# Mutating an antibody against RsfS

The target is the ribosomal silencing factor RsfS from Alphaproteobacteria, a protein that keeps the two ribosomal subunits from joining.

Target sequence: MKNQNKIRELGNKERAIDIKDLVLSCLDRDKAEDVTLIDLEGKADFAHFMVVASGRSTRHVNSLAEKILADIKNEGFGGVGVEGMKEGNWVLIDALDVVIHIFIPEVRENYNIEKMWNFTLPVERTEA

Starting antibody Fv: VH: QVQLQQSGAEVKKPGSSVKVSCKASGGGISNLIISWVRQAPGQGLEWMGGIIRIYRYANYAQKFQGRVTITADESTSTAYMELSSLRSEDTAVYYCAQLDLRYFPLDYWGKGTLVTVSS VL: SYVLTQPPSASGTPGQRVAISCSGSNSNIGSNGAHWYQQLPGAAPKLLIYSNNKRPSGVPDRFSGSNSGTSASLAISRLQSEDEADYYCAALDDSLRAFVFGGGTKVTVL

Predicted structure:
Amino acid sequence: MKNQNKIRELGNKERAIDIKDLVLSCLDRDKAEDVTLIDLEGKADFAHFMVVASGRSTRHVNSLAEKILADIKNEGFGGVGVEGMKEGNWVLIDALDVVIHIFIPEVRENYNIEKMWNFTLPVERTEA
Amino acid sequence: QVQLQQSGAEVKKPGSSVKVSCKASGGGISNLIISWVRQAPGQGLEWMGGIIRIYRYANYAQKFQGRVTITADESTSTAYMELSSLRSEDTAVYYCAQLDLRYFPLDYWGKGTLVTVSS
Amino acid sequence: SYVLTQPPSASGTPGQRVAISCSGSNSNIGSNGAHWYQQLPGAAPKLLIYSNNKRPSGVPDRFSGSNSGTSASLAISRLQSEDEADYYCAALDDSLRAFVFGGGTKVTVL
């Protein structure tokens, strides 16, 4: 039986790796801190990868996000959602195959982002 | 501060469907996950499912798998729960609630929407 | 049935202490802690205690929570007539990938 909200269709793993590498390169270039990559295979199916990073200030968080959005667009990956840019305490970028969370450190410590996938796993997978 | 406003009460016939809305305001990114909980008259609380709004990705309790669809409209900050093939035992108050990402309680609740299924 | 087990009722007189137990498992309370909700007649549930023992702003300190292993307890000290309500324990369950509730406990103030 098909879950109707599972129509969030991801690209293949190779496309996801390209996006992930682009994002990590951008974060490294622009001096993001505490960058964590989470491969979601076997954990969740809303994306292939989750990237979590910190910026030193709200201005730095927003700058990191703007540059990631620009790089993704320039490479032609398209279709990107973003939330939290106005405040800059926590910015979420949804690049479908890759989801990116950028925090100031104190906000990152308050939220258990890694446990979010436990909530999002399907109750039953037919092809596990 | 998050406020959750739900649509009004509905009366439905068996075999039909109902779609209840839940508009979030005031929370920004902190209202990322909206859950649906129902309570039949004189009964306890029953989690139906939830959605990560920005991913438009839902998870459902096994009991409701196949009958419930939870969606979100990011442009209006509104989540929806649709329950199909209604039966009289689906008569209940349906709540939406925010799942907080710090310790995962349902910390803010809507006022509830009474759905009555009568033949 | 309910994943978490609560007694169906509890009672006390004003000024007394009432405790409500909640029994779960490693996949819910043991891994994620317990939350407690108060539901007054005709109202939506209200978060009373989260993460075992944390109290949201505005909840009186006569409400307290604790846990031991896979079980949790809500205590209401200095019981008052307005405490007459249904109380639910709840937790995120890692195995079911769901939010789960107890069956509720009706507290009567005698």

The site spans strands bearing Glu83, Trp90, Leu92 and Val99, loops bearing Arg8, Asp45 and Phe46, and a partly helical stretch from Glu109 to Phe119. Antibody residues are always marked VH or VL, and unmarked residues belong to the target. Numbering is sequential along each chain.

All structures and binding outcomes here are computational predictions, and none has been measured. Each step starts from, and is compared with, the best design so far.

## Step 1: VH Arg102Asn

Problem: What does VH Arg102Asn, in CDR-H3, do to binding?

Solution: Predicted binding is essentially unchanged, and the starting design stays. Arginine lies against Asn110 and Tyr111, whereas the shorter asparagine only grazes Asn110. VH Leu101 also loses its backbone hydrogen bond with Asn112. The contacts do not explain why these losses are tolerated.

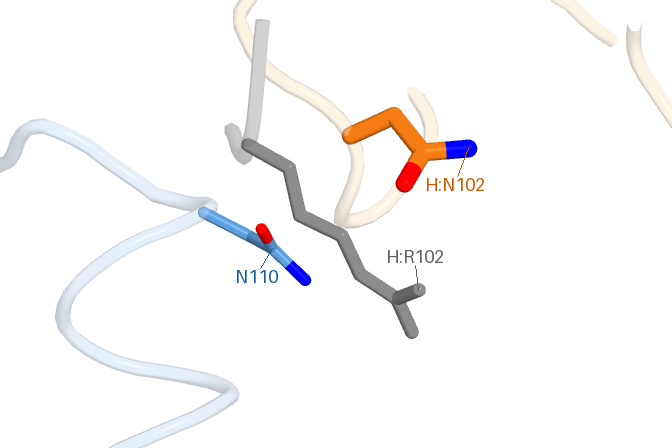
VH Arg102Asn beside Asn110, with the old binder laid onto the new pose, the old side chain gray, the new one orange and target residues blue. Only one of the repeated predictions is pictured each time, with dashes for its possible hydrogen bonds; the text counts only contacts that most of the models share.

## Step 2: VH Gly50Ala, Tyr55Leu and Arg102Lys

Problem: How do VH Gly50Ala and Tyr55Leu, in CDR-H2, fare alongside VH Arg102Lys?

Solution: Predicted binding is improved, and all three are carried forward. VH Leu55 retains tyrosine's packing on Arg8, Phe46, Asp94 and Val99 and adds Trp117, but gives up Leu92 and hydrogen bonds to Arg8 and His101. VH Lys102 trades Tyr111 for a hydrogen bond to the Glu109 backbone. VH position 50 has no steady contact before or after. This step alone cannot divide the credit.

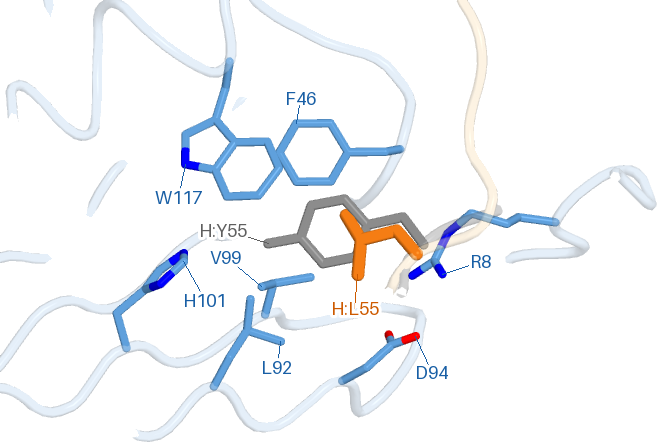
VH Tyr55Leu among Arg8, Phe46, Val99, His101 and Trp117.

## Step 3: VH Leu55Gln

Problem: What follows from the polar mutation VH Leu55Gln?

Solution: It is computed to be unfavorable, so leucine stays. Glutamine merely brushes Arg8, Phe46 and Val99, the pose shifts, and VH Tyr57 loses Arg8 and Asp45. An amide is probably a poor match for the nonpolar side chains of Phe46 and Val99.

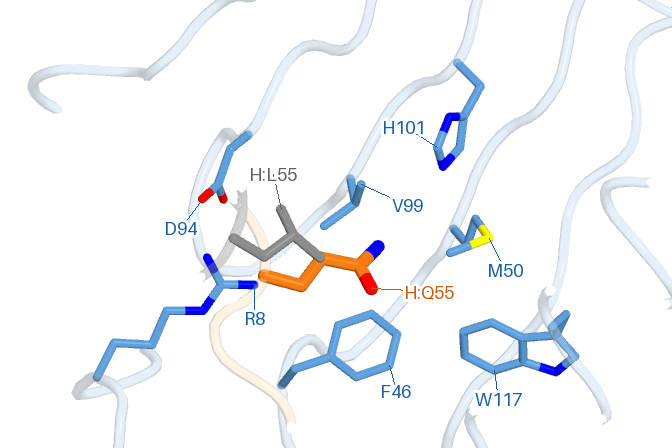
VH Leu55Gln with Arg8, Phe46, Asp94, Val99 and Trp117.

## Step 4: VH Ile52Tyr, VH Tyr57Phe and VL Arg97Phe

Problem: What happens with VH Ile52Tyr and Tyr57Phe in CDR-H2, plus VL Arg97Phe in CDR-L3?

Solution: Predicted binding is reduced, and none is kept. VH Tyr52 meets Phe46 and Met116 instead of Trp117, and VL Phe97 moves from Leu121 to Pro122. VH Phe57 still rests on Arg8, Asp45 and Phe46 but lacks the hydroxyl to hydrogen-bond with Asp45. That loss may matter, though it is not isolated.

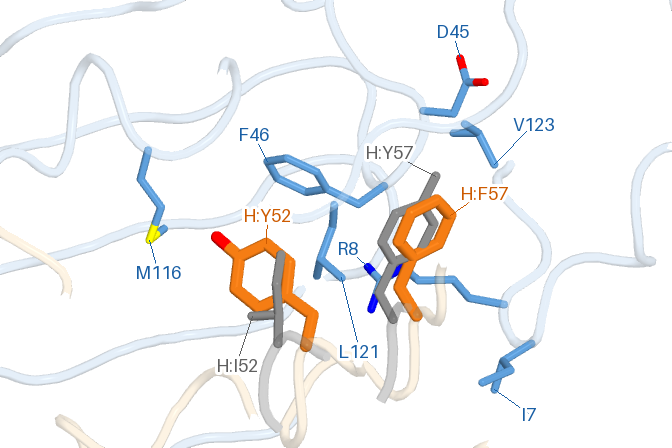
VH Tyr57Phe and Ile52Tyr near Arg8, Asp45, Phe46 and Met116.

## Step 5: VH Ser30Gly, Ile52Thr and Phe104Tyr

Problem: How does the design respond to VH Ser30Gly, Ile52Thr and Phe104Tyr, one in each VH CDR?

Solution: The set is predicted to be harmful and is dropped. Glycine loses serine's faint touch on Trp90 and Tyr111, and threonine hardly reaches Trp117, where isoleucine packs. VH Tyr104 hydrogen-bonds to the Asn112 backbone but leaves Met116. The pose shifts, and VH Leu101 loses its own bond with Asn112. Thinner nonpolar packing may outweigh the new bond.

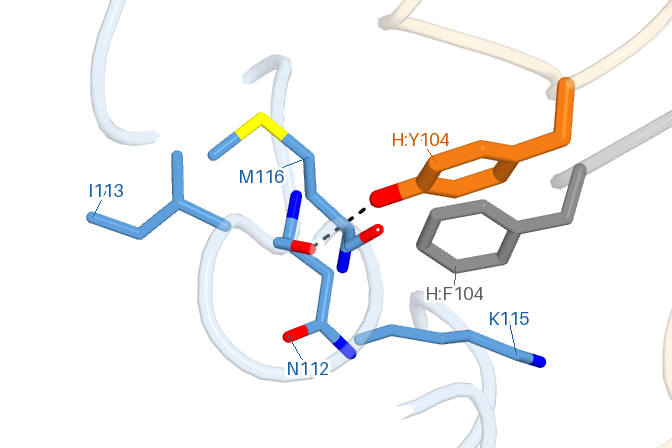
VH Phe104Tyr beside Asn112, Lys115 and Met116.

## Step 6: VH Ile54Thr

Problem: What is the effect of VH Ile54Thr, in CDR-H2?

Solution: It is predicted to be harmless but brings no gain, so isoleucine remains. The smaller, more polar threonine keeps Glu83 and loses Leu92. Elsewhere, VH Tyr60 reaches Asn5 and VL Phe99 reaches Phe119, which may compensate.

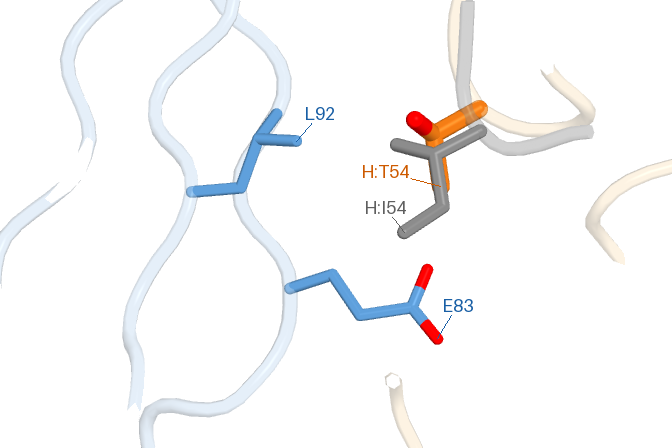
VH Ile54Thr next to Glu83 and Leu92.

## Step 7: VH Leu101Trp

Problem: What does the larger side chain of VH Leu101Trp do in CDR-H3?

Solution: Predicted binding is sharply reduced, and leucine is retained. Leucine nestles against Trp90, Tyr111 and Met116, its backbone bonded to that of Asn112. Tryptophan instead bonds to the Tyr111 backbone and lies on Lys115, Met116 and Phe119. The pose shifts and CDR-H2 loses contacts, suggesting that the indole is too bulky for leucine's place.

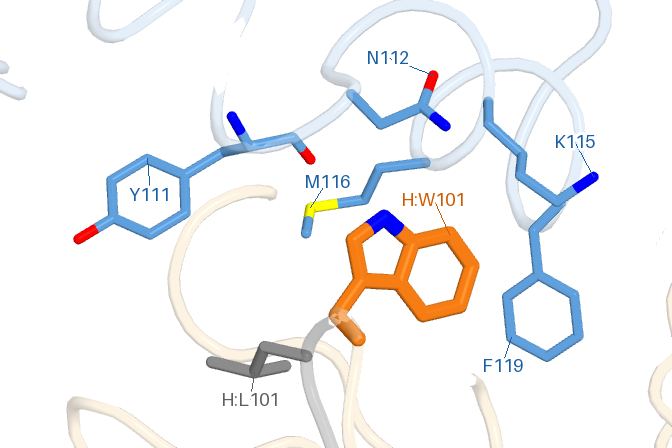
VH Leu101Trp with Tyr111, Asn112, Lys115, Met116 and Phe119, the old binder laid onto the new pose.

## Step 8: VH Leu101Arg

Problem: What about a positive charge there, VH Leu101Arg?

Solution: This is computed to be strongly unfavorable and is discarded. The complex cannot be placed reliably, so arginine's contacts are unknown. A long, charged side chain plausibly fits badly among Trp90, Tyr111 and Met116.

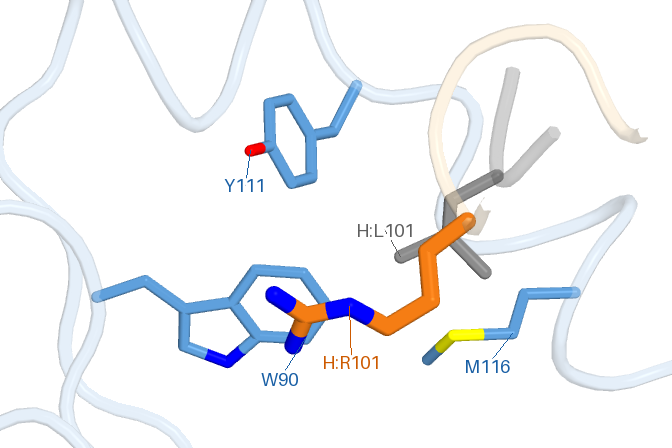
VH Leu101Arg with Trp90, Tyr111 and Met116.

## Step 9: VH Leu55Tyr

Problem: What happens when VH Leu55Tyr alone restores the starting residue?

Solution: Predicted binding is reduced, so leucine stays. Tyrosine keeps Phe46 and Val99 and regains Leu92 and the His101 hydrogen bond, but loses Arg8, Asp94 and Trp117. VH Tyr57 also leaves Arg8. This suggests that leucine contributes to the gain in step 2 and, together with step 3, that a compact aliphatic side chain fits best.

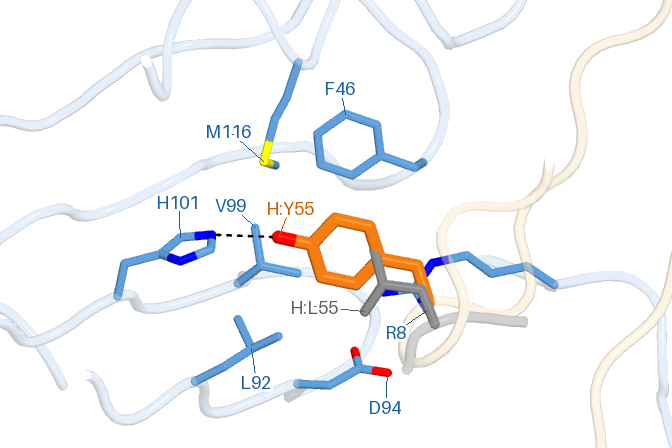
VH Leu55Tyr among Arg8, Phe46, Leu92, Val99 and His101.

## Step 10: VH Ser30Gly, Tyr57Val and Phe104Tyr

Problem: How do VH Ser30Gly and Phe104Tyr fare with VH Tyr57Val?

Solution: The combination is predicted to be very harmful and is set aside. Valine keeps only Phe46, losing tyrosine's hold on Arg8, Asp45 and Thr120. In the shifted pose, neither VH Gly30 nor VH Tyr104 has a steady contact. The drop exceeds that of step 5, which shares two mutations, hinting that the ring at VH position 57 matters.

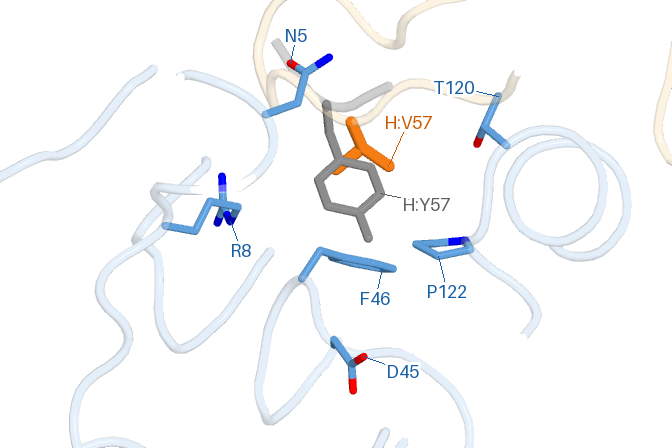
VH Tyr57Val near Arg8, Asp45, Phe46 and Thr120.

## Step 11: VL Asp94Gln

Problem: What comes of removing a negative charge from CDR-L3 with VL Asp94Gln?

Solution: It is computed to be favorable and joins the best design so far. Aspartate forms a salt bridge with Lys115, while glutamine only skims Arg125. VL Asn32 also loses its hydrogen bond to Lys115, and VH Ile29 gains Leu92. These contacts do not readily explain the gain, but the salt bridge appears dispensable.

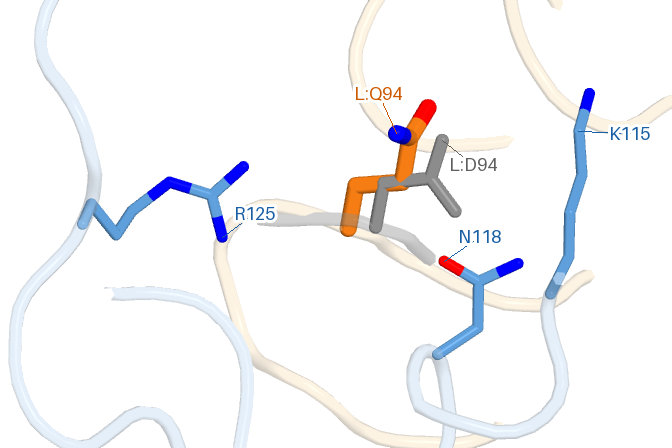
VL Asp94Gln with Lys115, Asn118 and Arg125.

## Step 12: VH Ile29Leu

Problem: What does swapping isomers, VH Ile29Leu, do in CDR-H1?

Solution: Predicted binding is about the same, and isoleucine stays. Both pack against Glu83, Trp90 and Leu92, although VH Ile54 loses Leu92. The patch seems to accept either branching pattern.

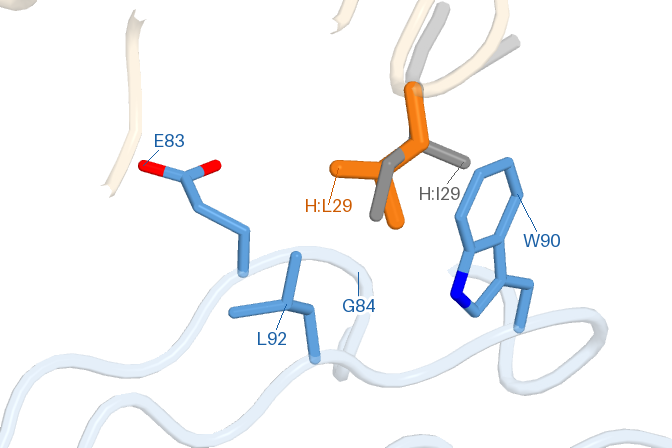
VH Ile29Leu against Glu83, Trp90 and Leu92.

## Step 13: VH Leu32Asn, Tyr57Phe and Leu101Phe

Problem: What results from VH Leu32Asn, in CDR-H1, with VH Tyr57Phe and Leu101Phe?

Solution: Predicted binding is greatly reduced, and none is adopted. The polar VH Asn32 loses Leu92 and scarcely meets Trp90. VH Phe57 keeps only Phe46, without tyrosine's hydrogen bonds to Asn5 and Asp45. VH Phe101 still packs on Trp90 and Tyr111 and adds Met116, but lacks the Asn112 backbone bond. The pose shifts, and any of the three could be responsible.

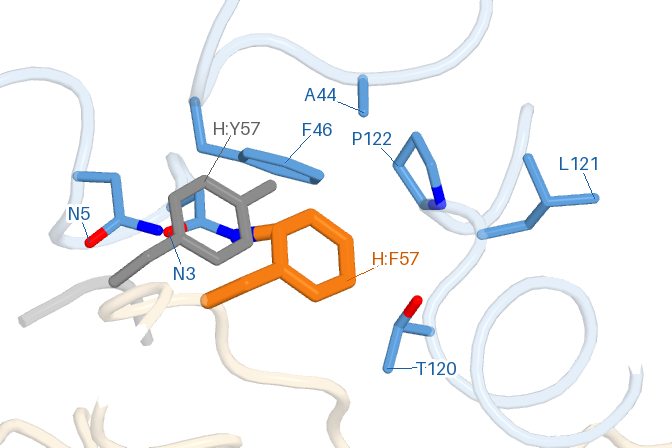
VH Tyr57Phe near Asn5, Phe46 and Thr120.

## Step 14: VH Leu55Tyr, Lys102Gln and Phe104Gln

Problem: How does VH Leu55Tyr fare with VH Lys102Gln and Phe104Gln?

Solution: The trio is computed to be highly unfavorable and is left behind. The pose shifts, and VH Tyr55 holds only Phe46 and Val99. VH Gln102 loses Asn110 and the Glu109 bond, while VH Gln104 loses phenylalanine's packing on Asn112, Lys115 and Phe119. Tyrosine alone costs less in step 9, so the glutamines probably add to the damage.

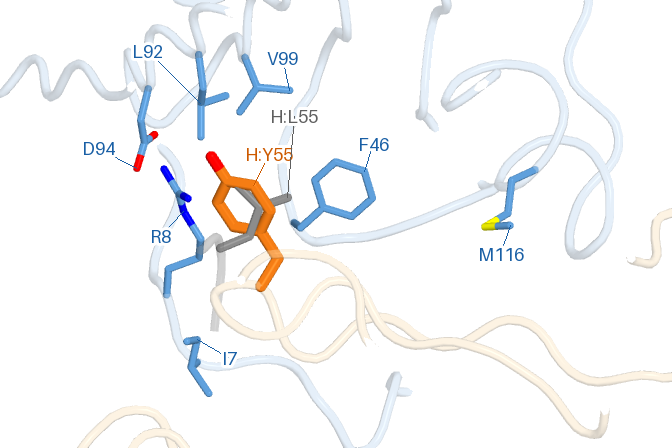
VH Leu55Tyr with Arg8, Phe46, Asp94 and Val99.

## Step 15: VH Ile29Leu, VH Arg56Asn and VL Asp93Thr

Problem: What do VH Ile29Leu, VH Arg56Asn in CDR-H2 and VL Asp93Thr in CDR-L3 do together?

Solution: They are predicted to be helpful, and all are carried forward. VH Leu29 keeps Glu83 and Trp90 but not Leu92. The other two positions make no steady contact before or after. In a shifted pose, VH Ile52 gains Trp117, VH Leu101 gains Ile113 and VL Arg97 bonds to the Met116 backbone, while some contacts with Phe119 and Leu121 go. Since VH Ile29Leu alone is neutral, the two charge removals may act indirectly.

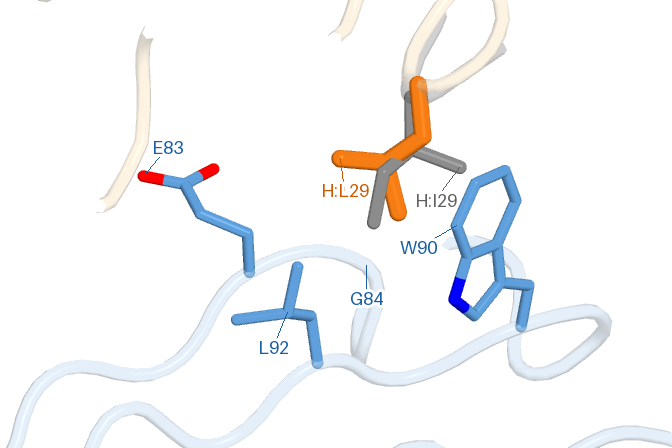
VH Ile29Leu beside Glu83, Trp90 and Leu92.

## Step 16: VH Leu29Asp, Leu32Asn and Tyr57Ala

Problem: What is the outcome of VH Leu29Asp, Leu32Asn and Tyr57Ala?

Solution: Predicted binding is severely reduced, and the best design so far stands. No reliable pose emerges. Two leucines that cover Trp90 become polar, one placing a negative charge near Glu83, and alanine removes the ring that spans Arg8, Asp45 and Phe46. Each could plausibly contribute.

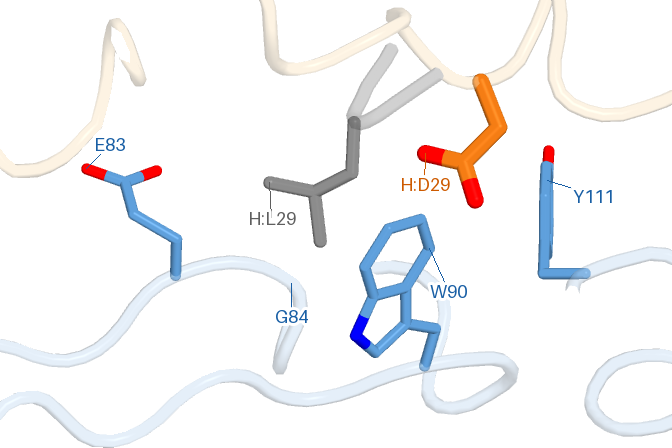
VH Leu29Asp near Glu83 and Trp90, with the variant laid onto the earlier design's pose.

## The best design overall

The best design comes from step 15, with a confidently modelled interface and predicted binding far better than at the start. It carries VH Ile29Leu, Gly50Ala, Tyr55Leu, Arg56Asn and Arg102Lys, with VL Asp93Thr and Asp94Gln.

Final sequence: VH: QVQLQQSGAEVKKPGSSVKVSCKASGGGLSNLIISWVRQAPGQGLEWMGAIIRILNYANYAQKFQGRVTITADESTSTAYMELSSLRSEDTAVYYCAQLDLKYFPLDYWGKGTLVTVSS VL: SYVLTQPPSASGTPGQRVAISCSGSNSNIGSNGAHWYQQLPGAAPKLLIYSNNKRPSGVPDRFSGSNSGTSASLAISRLQSEDEADYYCAALTQSLRAFVFGGGTKVTVL

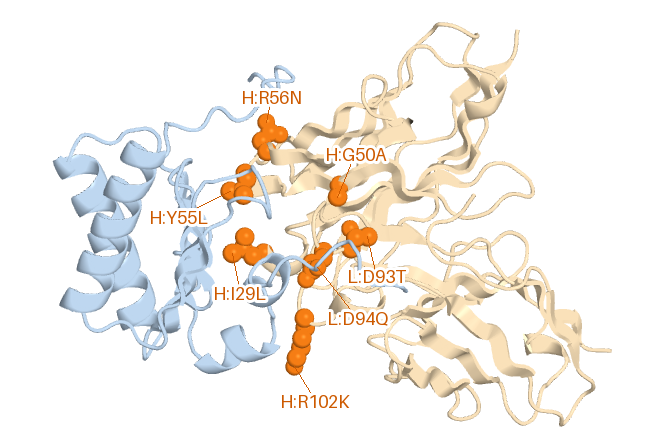
The whole final complex, with the target pale blue, the binder pale orange and side chains that differ from the start as orange spheres.

## What RsfS wants from a binder

The predictions most clearly favor two leucines: VH Leu55 against Arg8, Phe46 and Val99, and VH Leu101 against Trp90 and Tyr111, with its backbone bonded to Asn112. Avoid glutamine or tyrosine at the first, and tryptophan or arginine at the second.

On evidence from combined mutations only, they also favor VH Tyr57, whose ring covers Phe46 and whose hydroxyl reaches Asp45, VH Phe104 along Lys115 and Met116, and nonpolar side chains at VH positions 29, 32 and 52 for Trp90, Leu92 and Trp117. Polar or smaller replacements there are best avoided.

VH positions 54 and 102 tolerate threonine and asparagine, respectively. At VL position 94, the predictions prefer neutral glutamine to aspartate, even at the cost of a salt bridge.